The target was a C1q domain-containing protein from pufferfish (Tetraodontidae), and the sequence used may represent only one domain of it. The binder was a nanobody of 115 residues, numbered here sequentially along the chain rather than by an antibody scheme.

Target sequence: AQFFRACGWTLNSCHVEVWCLFPTGVLFTAVLQTGGNVGPFQGDTTLIFNRAITNVGEAYDISTGLFKAPVTGYYCFSFSYQADKREQSGLTLMKNSEAIVKAFNSNKPGSQHVDNASSTACLELQQGDKVSVVLPNGCHVCGIGGTTSFTGFLISKA

Starting nanobody: QVQLQESGGGLVQAGGSLRLSCAASGSSVSDNIVTWYRQAPGKQREWVATMLDNGNAYYASSVEGRFTLSRDNAKNTVYLQMNSLKPEDTAVYYCNLYSGDKHYWGQGTQVTVSS

Co-folded model of the target and the binder:
């Protein structure tokens, strides 16, 4: 959906109002909201960030985990995750079928630590390009408390 | 013509079980993402669980541990096994299939959990 503020001039001897038609923003932040860890799975698996904190422009689909670029332009995406177990953790940002950036932990046994990692990329996208976050084969992330999140927004149209 | 038919709803006592079915035609459940939502009267539609095309499943925190997704590719059907049902699970349950960049919806099946 697009939201516009119309631009116009109303003149009354000492008063001028300017209204502008502004393009609708595109931005989202979504989190995992599950009952526990997500993964490990056999095979690379698209993560579905099922709780939208913000989803202006409705470009992120919380039922599929896909962001679909509504316009050609420059976008920024960031993910962050927490992992609370000894097991391998990591995420990959995908543009269509292409891996763009990754974050990853090969944890050592015996740690009580919670691992946190993030990665960010700015991308030129064509209208209809898809961006998603993939949980690699054998990896896990924490799915509670908003500790694993995905954010994206349009910087400018091309 | 992608069509979805939900079934298996009904009235059940708290603590009981139901199994919902979402039978698809015109598109394959094994190639596509299938999601269950629910909507209680006066509430917004709530995500319940999703089965990905690779067969892995996600669950909302309110149902994790109690609900289980499965599928039968030969019958082109996704099942939602609902155990330990609570009155809060009372809602119309909808199946959604995402195929060809479009969402397809069933008409819903009523689940009522009495105390």
């Amino acid at each position: 959906a697009q939201f516009f503020r119309a631009c116009g001039w109303t003149l009354n001897s000492c008063h001028v109002e300017v209204w502008c038609l502004f393009p609708t923003g595109v931005l989202f932040t979504a989190v995992l909201q599950t009952g526990g860890n997500v993964g490990p799975f056999q095979g690379d698996t698209t993560l579905i960030f099922n709780r939208a904190i913000t989803n202006v422009g409705e470009a992120y689909d919380i039922s599929t985990g896909l962001f679909k670029a509504p316009v050609t332009g420059y976008y920024c995406f960031s993910f962050s995750y927490q992992a609370d177990k000894r097991e391998q953790s990591g995420l990959t940002l995908m543009k269509n079928s292409e891996a763009i950036v990754k974050a990853f932990n090969s944890n050592k046994p015996g740690s009580q630590h919670v691992d946190n990692a993030s990665s960010t990329a700015c991308l030129e996208l064509q209208q209809g390009d898809k961006v998603s976050v993939v949980l690699p084969n054998g990896c896990h992330v924490c799915g509670i408390g908003g500790t694993t999140s995905f954010t994206g927004f349009l910087i400018s149209k091309a | 013509q992608v069509q979805l038919q939900e079934s298996g709803g009904g009235l059940v006592q708290a603590g009981g079980s139901l199994r919902l079915s979402c039978a698809a035609s015109g598109s394959s459940v094994s190639d596509n993402i299938v999601t269950w939502y629910r909507q209680a009267p006066g509430k917004q539609r709530e995500w319940v669980a999703t089965m990905l095309d690779n067969g892995n499943a996600y669950y909302a925190s309110s149902v994790e541990g109690r609900f289980t997704l499965s599928r039968d590719n030969a019958k082109n059907t996704v099942y939602l096994q609902m155990n330990s049902l609570k009155p809060e699970d009372t809602a119309v349950y909808y199946c959604n299939l995402y195929s060809g960049d479009k969402h397809y919806w069933g008409q819903g099946t009523q689940v009522t959990v009495s105390s």

The site consisted mostly of loops. One stretch of the target, from L32 to N50, mixed polar residues with the nonpolar V38, F41, L47 and I48; another ran from D61 to L66, with the strand lysines K68 and K130 nearby. Nothing was tested experimentally: all structures and effects on binding are model predictions. A script chose the mutations, and each variant was compared with the parent sequence, meaning the best design up to that point.

The first variant carried T50→A in CDR2, where the threonine had rested against target I48. The predicted effect was strongly positive, and the variant became the parent sequence. Alanine hardly reached I48, but three binder residues gained hydrogen bonds to the target backbone: T35 to S63, W47 to I62 and S61 to Q33. Removing a hydroxyl and some bulk beside nonpolar I48 probably let the surfaces settle together.

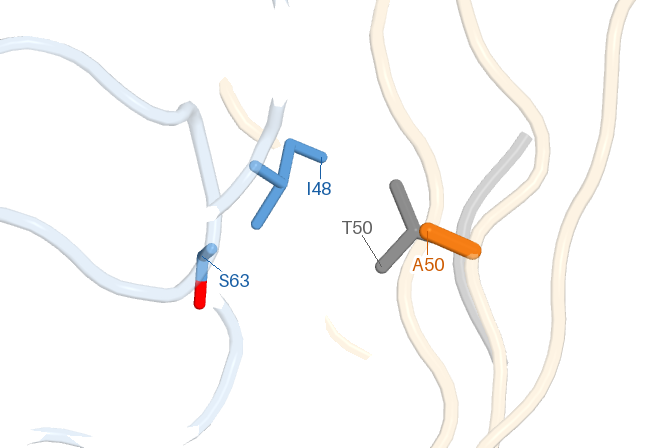
T50→A beside target I48 and S63, with the old side chain gray, the new one orange and target residues blue. The close-ups each come from a single predicted structure, whose polar contacts are dashed; only those that persist from model to model count as bonds in the text.

In CDR1, T35→S altered the residue hydrogen-bonded to the backbone of target S63. Predicted binding was greatly reduced. Serine kept that bond, but binder W47 lost its bond to target I62, and binder Y58 shifted from target T34 toward T46 and L47. The threonine methyl group may have helped to hold the interface in register.

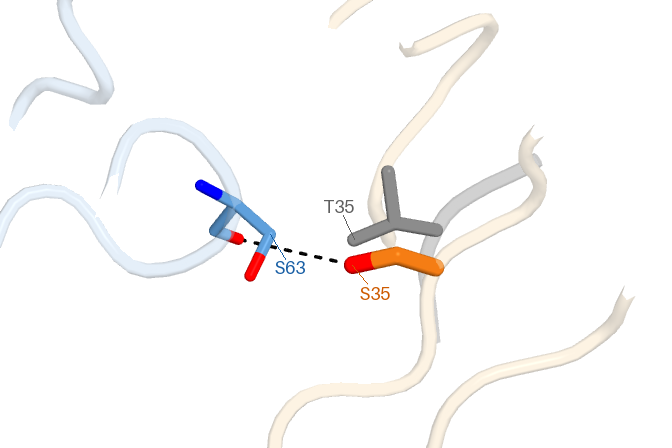
T35→S with target S63.

T35→S was next combined with N54→F and Y58→K in CDR2. N54 had hydrogen-bonded to target T45, while Y58 had lain against target T34, V38 and I48 and bonded to the I48 backbone. The combination was predicted to be very harmful, and the model could not place the nanobody reliably. Losing a polar partner for T45 and bringing a charge to a nonpolar patch could both have mattered, although T35→S alone had been damaging.

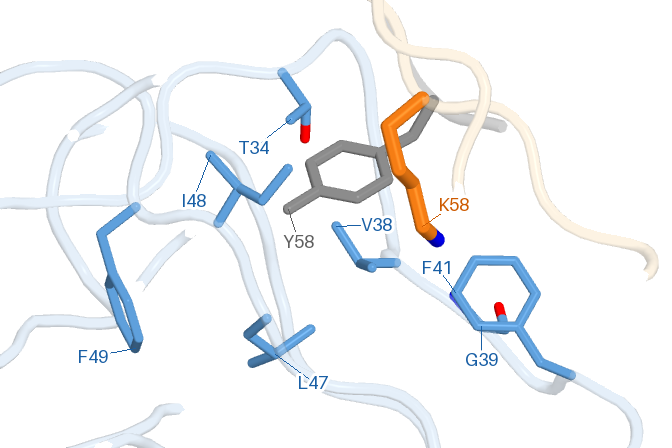
Y58→K, laid onto the parent's pose, with target T34, V38, F41 and I48 among the residues drawn.

Another variant joined S28→T in CDR1 with A50→T and D53→E in CDR2. Of the original residues, only A50 met the target consistently, grazing I48. Predicted binding was much reduced. T50 again pressed on I48, the bonds from binder T35 and W47 to the target backbone disappeared, and the other two positions stayed out of contact. This largely reversed the earlier gains, making the restored threonine the likeliest cause.

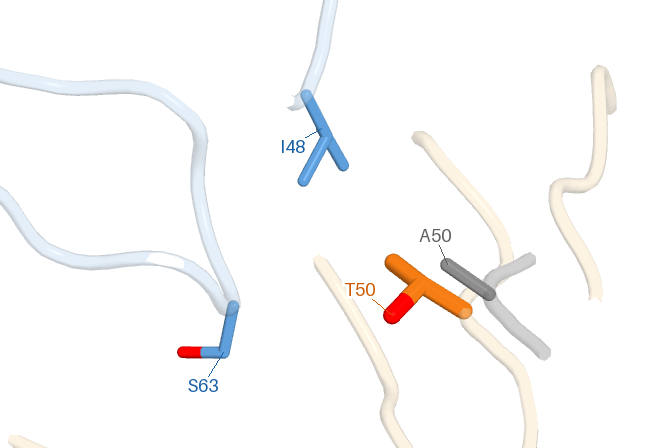
A50→T with target I48 and S63.

Y58→I replaced the CDR2 ring that covered target T34, V38 and I48 and bonded to the I48 backbone. The mutation was predicted to be harmless, but offered no gain and was not kept. Isoleucine retained only the contact with V38, suggesting that a nonpolar side chain could suffice here without the ring or its hydrogen bond.

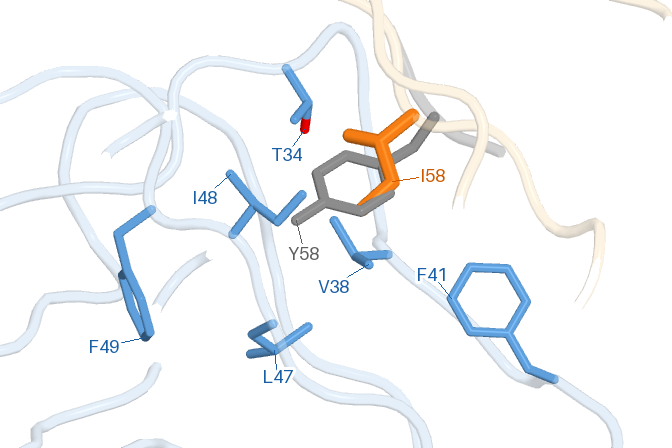
Y58→I with target T34, V38, F41, L47, I48 and F49.

In CDR3, D101→G removed a carboxylate that formed salt bridges with target K68 and K130. The predicted effect was negative. Glycine made only a glancing contact with K68, so the loss of charge pairing was the probable reason, perhaps compounded by a more flexible loop.

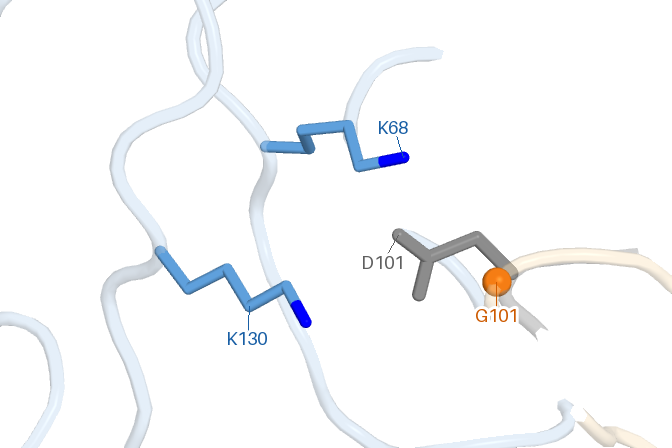
D101→G with target K68 and K130.

Y59→T shortened a CDR2 residue that only brushed target Q33, T34 and G35. Predicted binding was improved, and the mutation entered the parent sequence. Threonine remained marginal, touching Q33 and T34 lightly. Elsewhere, binder N56 gained a hydrogen bond to the backbone of target Q42, while binder E64 lost one to target G35. The benefit was probably indirect, through a small adjustment of CDR2.

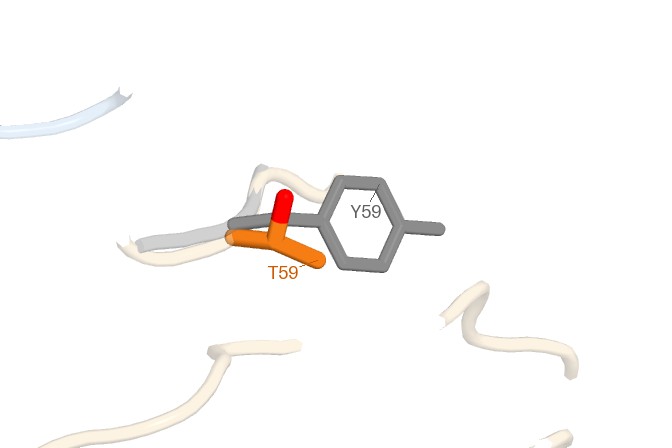
Y59→T, with no target residue close enough to be drawn.

T35→R changed the CDR1 threonine that both contacted target S63 and bonded to its backbone. This was predicted to be highly harmful, leaving no dependable model of the complex. A long, charged side chain probably could not fit here; with serine also disfavored, the position appeared sensitive to size in both directions.

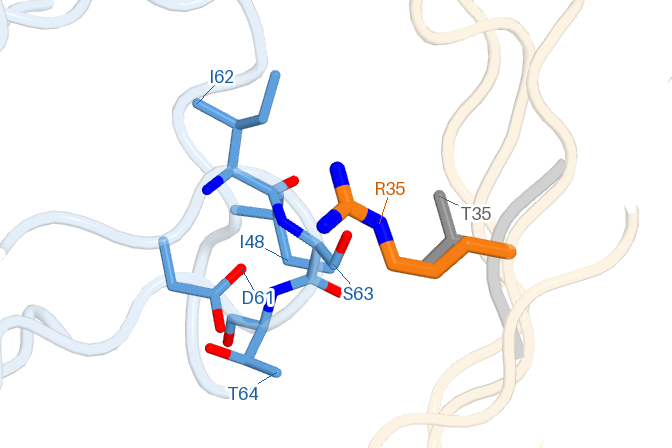
T35→R, laid onto the parent's pose, with target I48 and D61 to T64.

The CDR3 mutation S99→D affected a residue with no persistent target contact. Predicted binding was reduced. The aspartate made no lasting contact either, but binder D101 lost its salt bridge to target K130. A second negative charge so close to D101 may have disturbed the loop.

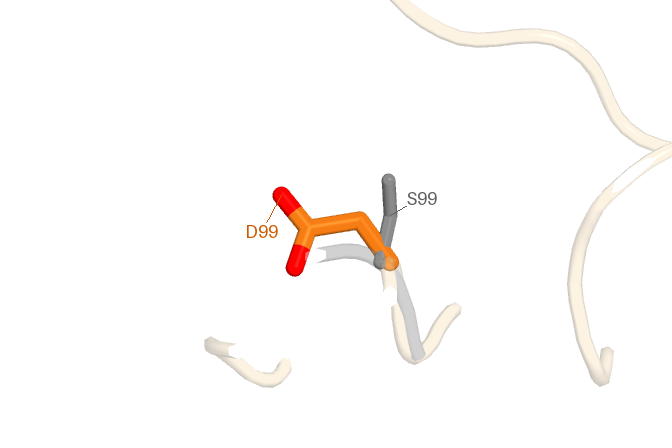
S99→D, with no target residue near enough to be shown.

L52→K exchanged a CDR2 leucine that sat against target I48. The predicted effect was strongly negative, and no trustworthy binding arrangement emerged. Lysine would have had to bury its charge beside a hydrocarbon side chain, a likely reason for the loss.

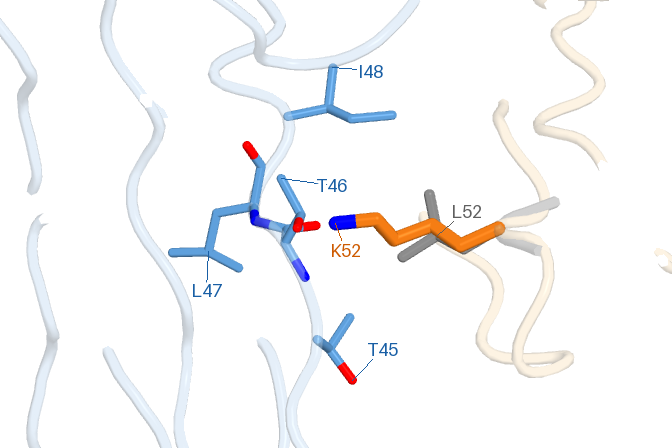
L52→K, laid onto the parent's pose, with target T45 to I48.

Three CDR2 mutations were then made together: L52→M, D53→E and Y58→M. L52 had contacted target I48, D53 had no stable partner, and Y58 had spanned target T34, V38 and I48, with a bond to the I48 backbone. The set was predicted to be helpful, and all three passed into the parent sequence. M52 reached target T45 as well as I48, M58 lay against V38, L47 and I48, and E53 stayed out of contact. Flexible, nonpolar methionines may have followed this surface more closely, although no mutation could be credited individually.

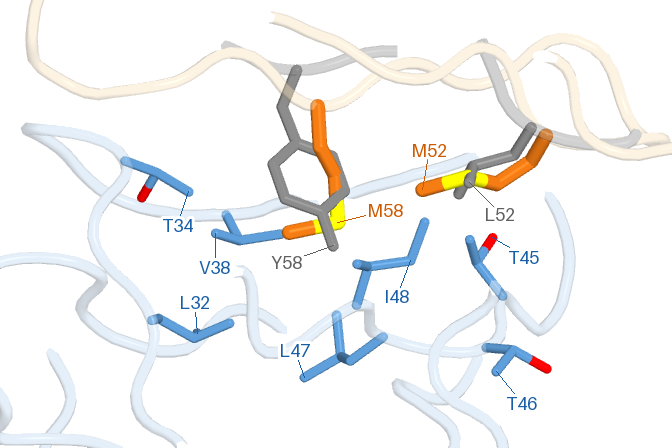
Y58→M and L52→M with target residues including V38, T45, L47 and I48.

Y98→V reduced the size of a CDR3 side chain resting on target T64. Predicted binding was essentially unchanged, and the parent was retained. Valine still contacted T64, while binder N96 gained a hydrogen bond to target S63 and binder D101 came against target K68. The contact with T64 apparently did not require an aromatic ring.

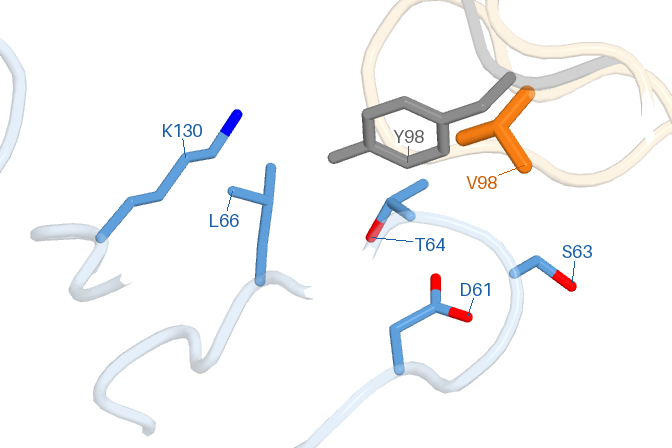
Y98→V with target D61, S63, T64, L66 and K130.

A50→V in CDR2 was combined with N96→D and D101→E in CDR3. A50 and N96 had only skimmed target I48 and S63, respectively, and D101 had paired with target K130. The predicted effect was neutral, so the mutations were not adopted. V50 contacted I48, D96 bonded to S63, and E101 reached both K68 and K130. However, binder T35 and N54 lost their bonds to the target backbone, and binder W47 left target I48. Gains in CDR3 may have offset crowding at position 50.

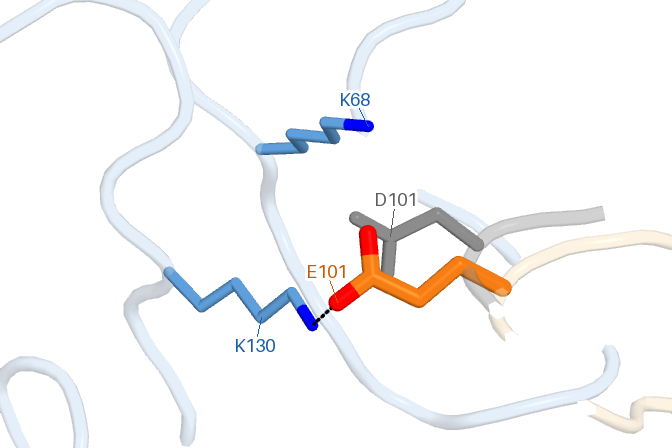
D101→E with target K68 and K130.

M52→L, M58→Y and T59→Y restored three starting residues in CDR2. The methionines had together covered target V38, T45, L47 and I48, and T59 had grazed Q33 and T34. Predicted binding was sharply reduced. Y58 regained its bond to the I48 backbone, but the direct contacts of these positions with T45 and L47 were lost, as were hydrogen bonds from binder N54 and N56 to target Q42, D44 and T45. The restored residues probably seated the tip of CDR2 less well.

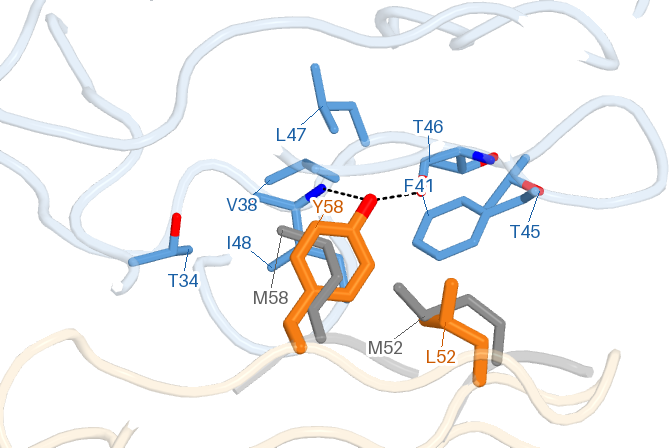
M58→Y and M52→L with target residues including T34, V38, T45, L47 and I48.

A further variant carried N54→V in CDR2 with N96→Y and D101→M in CDR3. N54 had bonded to target T45 and the D44 backbone, N96 had lightly touched target S63, and D101 had paired with target K130. Together they were predicted to be very harmful, and the position of the nanobody became uncertain. Replacing polar groups with more hydrophobic ones probably removed anchors in both loops, though the individual costs could not be separated.

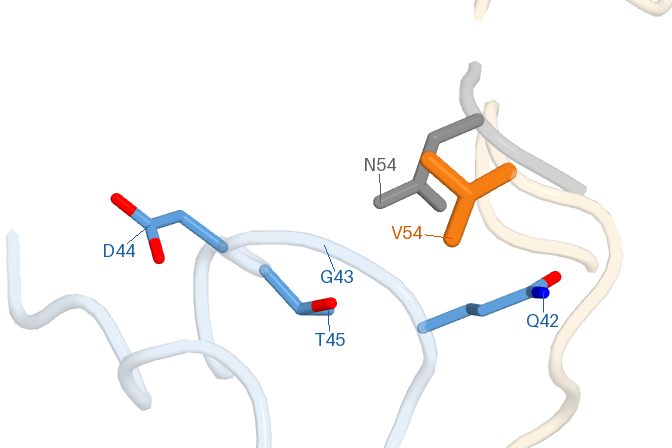
N54→V, laid onto the parent's pose, with target Q42 to T45.

N56→G was tested with M58→Y and T59→Y, all in CDR2. N56 had leaned on target F41 and bonded to T45 and the Q42 backbone; M58 had covered target V38, L47 and I48, and T59 had brushed Q33 and T34. The predicted effect was markedly negative. Glycine kept only a faint contact with F41, although binder N54 picked up a bond to Q42, and the tyrosines resumed their former contacts. Losing the amide plausibly contributed, but both tyrosines had also appeared in another strongly disfavored variant.

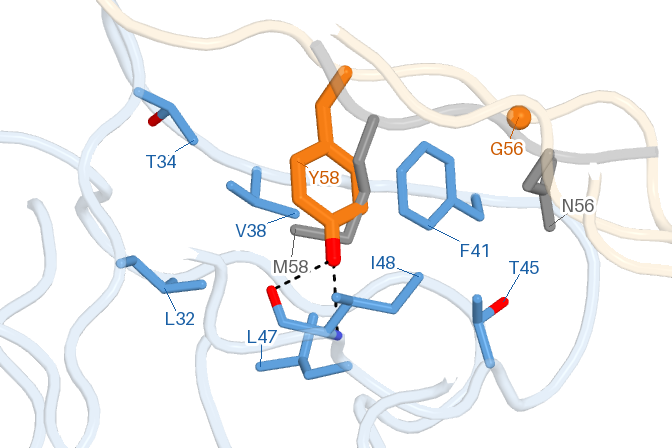
M58→Y and N56→G with target residues including V38, F41, T45, L47 and I48.

I33→V, N54→D and Y98→T changed one residue in each CDR. I33 and Y98 had both contacted target T64, and N54 had bonded to target T45 and the D44 backbone. Predicted binding was about the same, and the parent sequence stood. V33 and T98 still reached T64, and D54 kept the bond to T45 but not to D44. Binder M52 and D101 gained contacts with target F41 and K68, respectively. Smaller residues thus seemed adequate at T64, and aspartate appeared to preserve part of the asparagine's role.

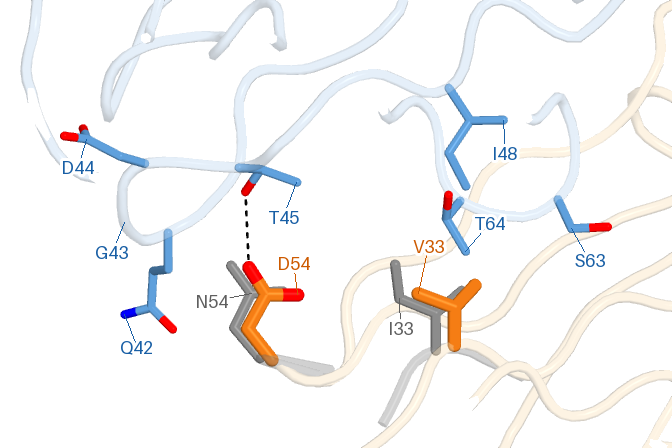
N54→D and I33→V with target Q42 to T45, I48, S63 and T64.

The best design carried T50→A, L52→M, D53→E, Y58→M and Y59→T, all in CDR2. Its predicted binding was greatly improved over the start, and its interface was modelled with confidence.

Final nanobody: QVQLQESGGGLVQAGGSLRLSCAASGSSVSDNIVTWYRQAPGKQREWVAAMMENGNAMTASSVEGRFTLSRDNAKNTVYLQMNSLKPEDTAVYYCNLYSGDKHYWGQGTQVTVSS

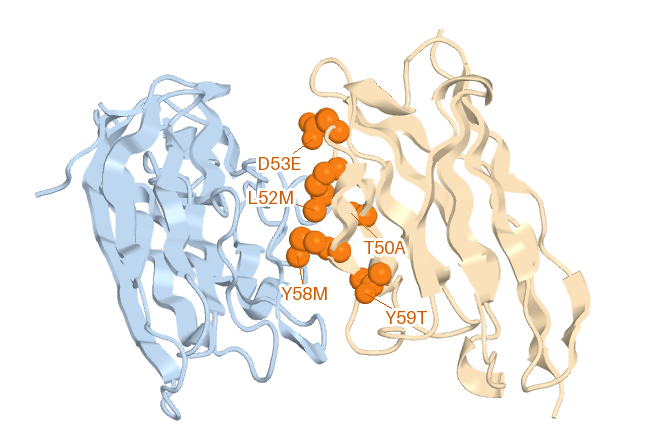
The whole final complex, with the target pale blue, the binder pale orange and side chains that differ from the start as orange spheres.

Overall, the predictions favored a binder that covered target V38, L47 and I48 with adaptable nonpolar side chains, best represented by methionines at binder positions 52 and 58, with a small alanine at 50 and threonine at 59. Around this patch, the target was best served by hydrogen-bonding partners: binder N54 and N56 for the Q42 to T45 loop, T35 and framework Y37 for S63, framework W47 and S61 for the backbones of I62 and Q33, and H103 for D61. An acidic residue at binder position 101 suited the target's lysines, while target T64 accepted smaller partners at positions 33 and 98. The predictions argued against lysine at binder position 52, threonine at 50, serine or arginine at 35, an added negative charge at 99 and glycine at 101. Less certainly, because these were tested only in combination, they also disfavored lysine at 58 and removal of the polar side chains at 54 and 56.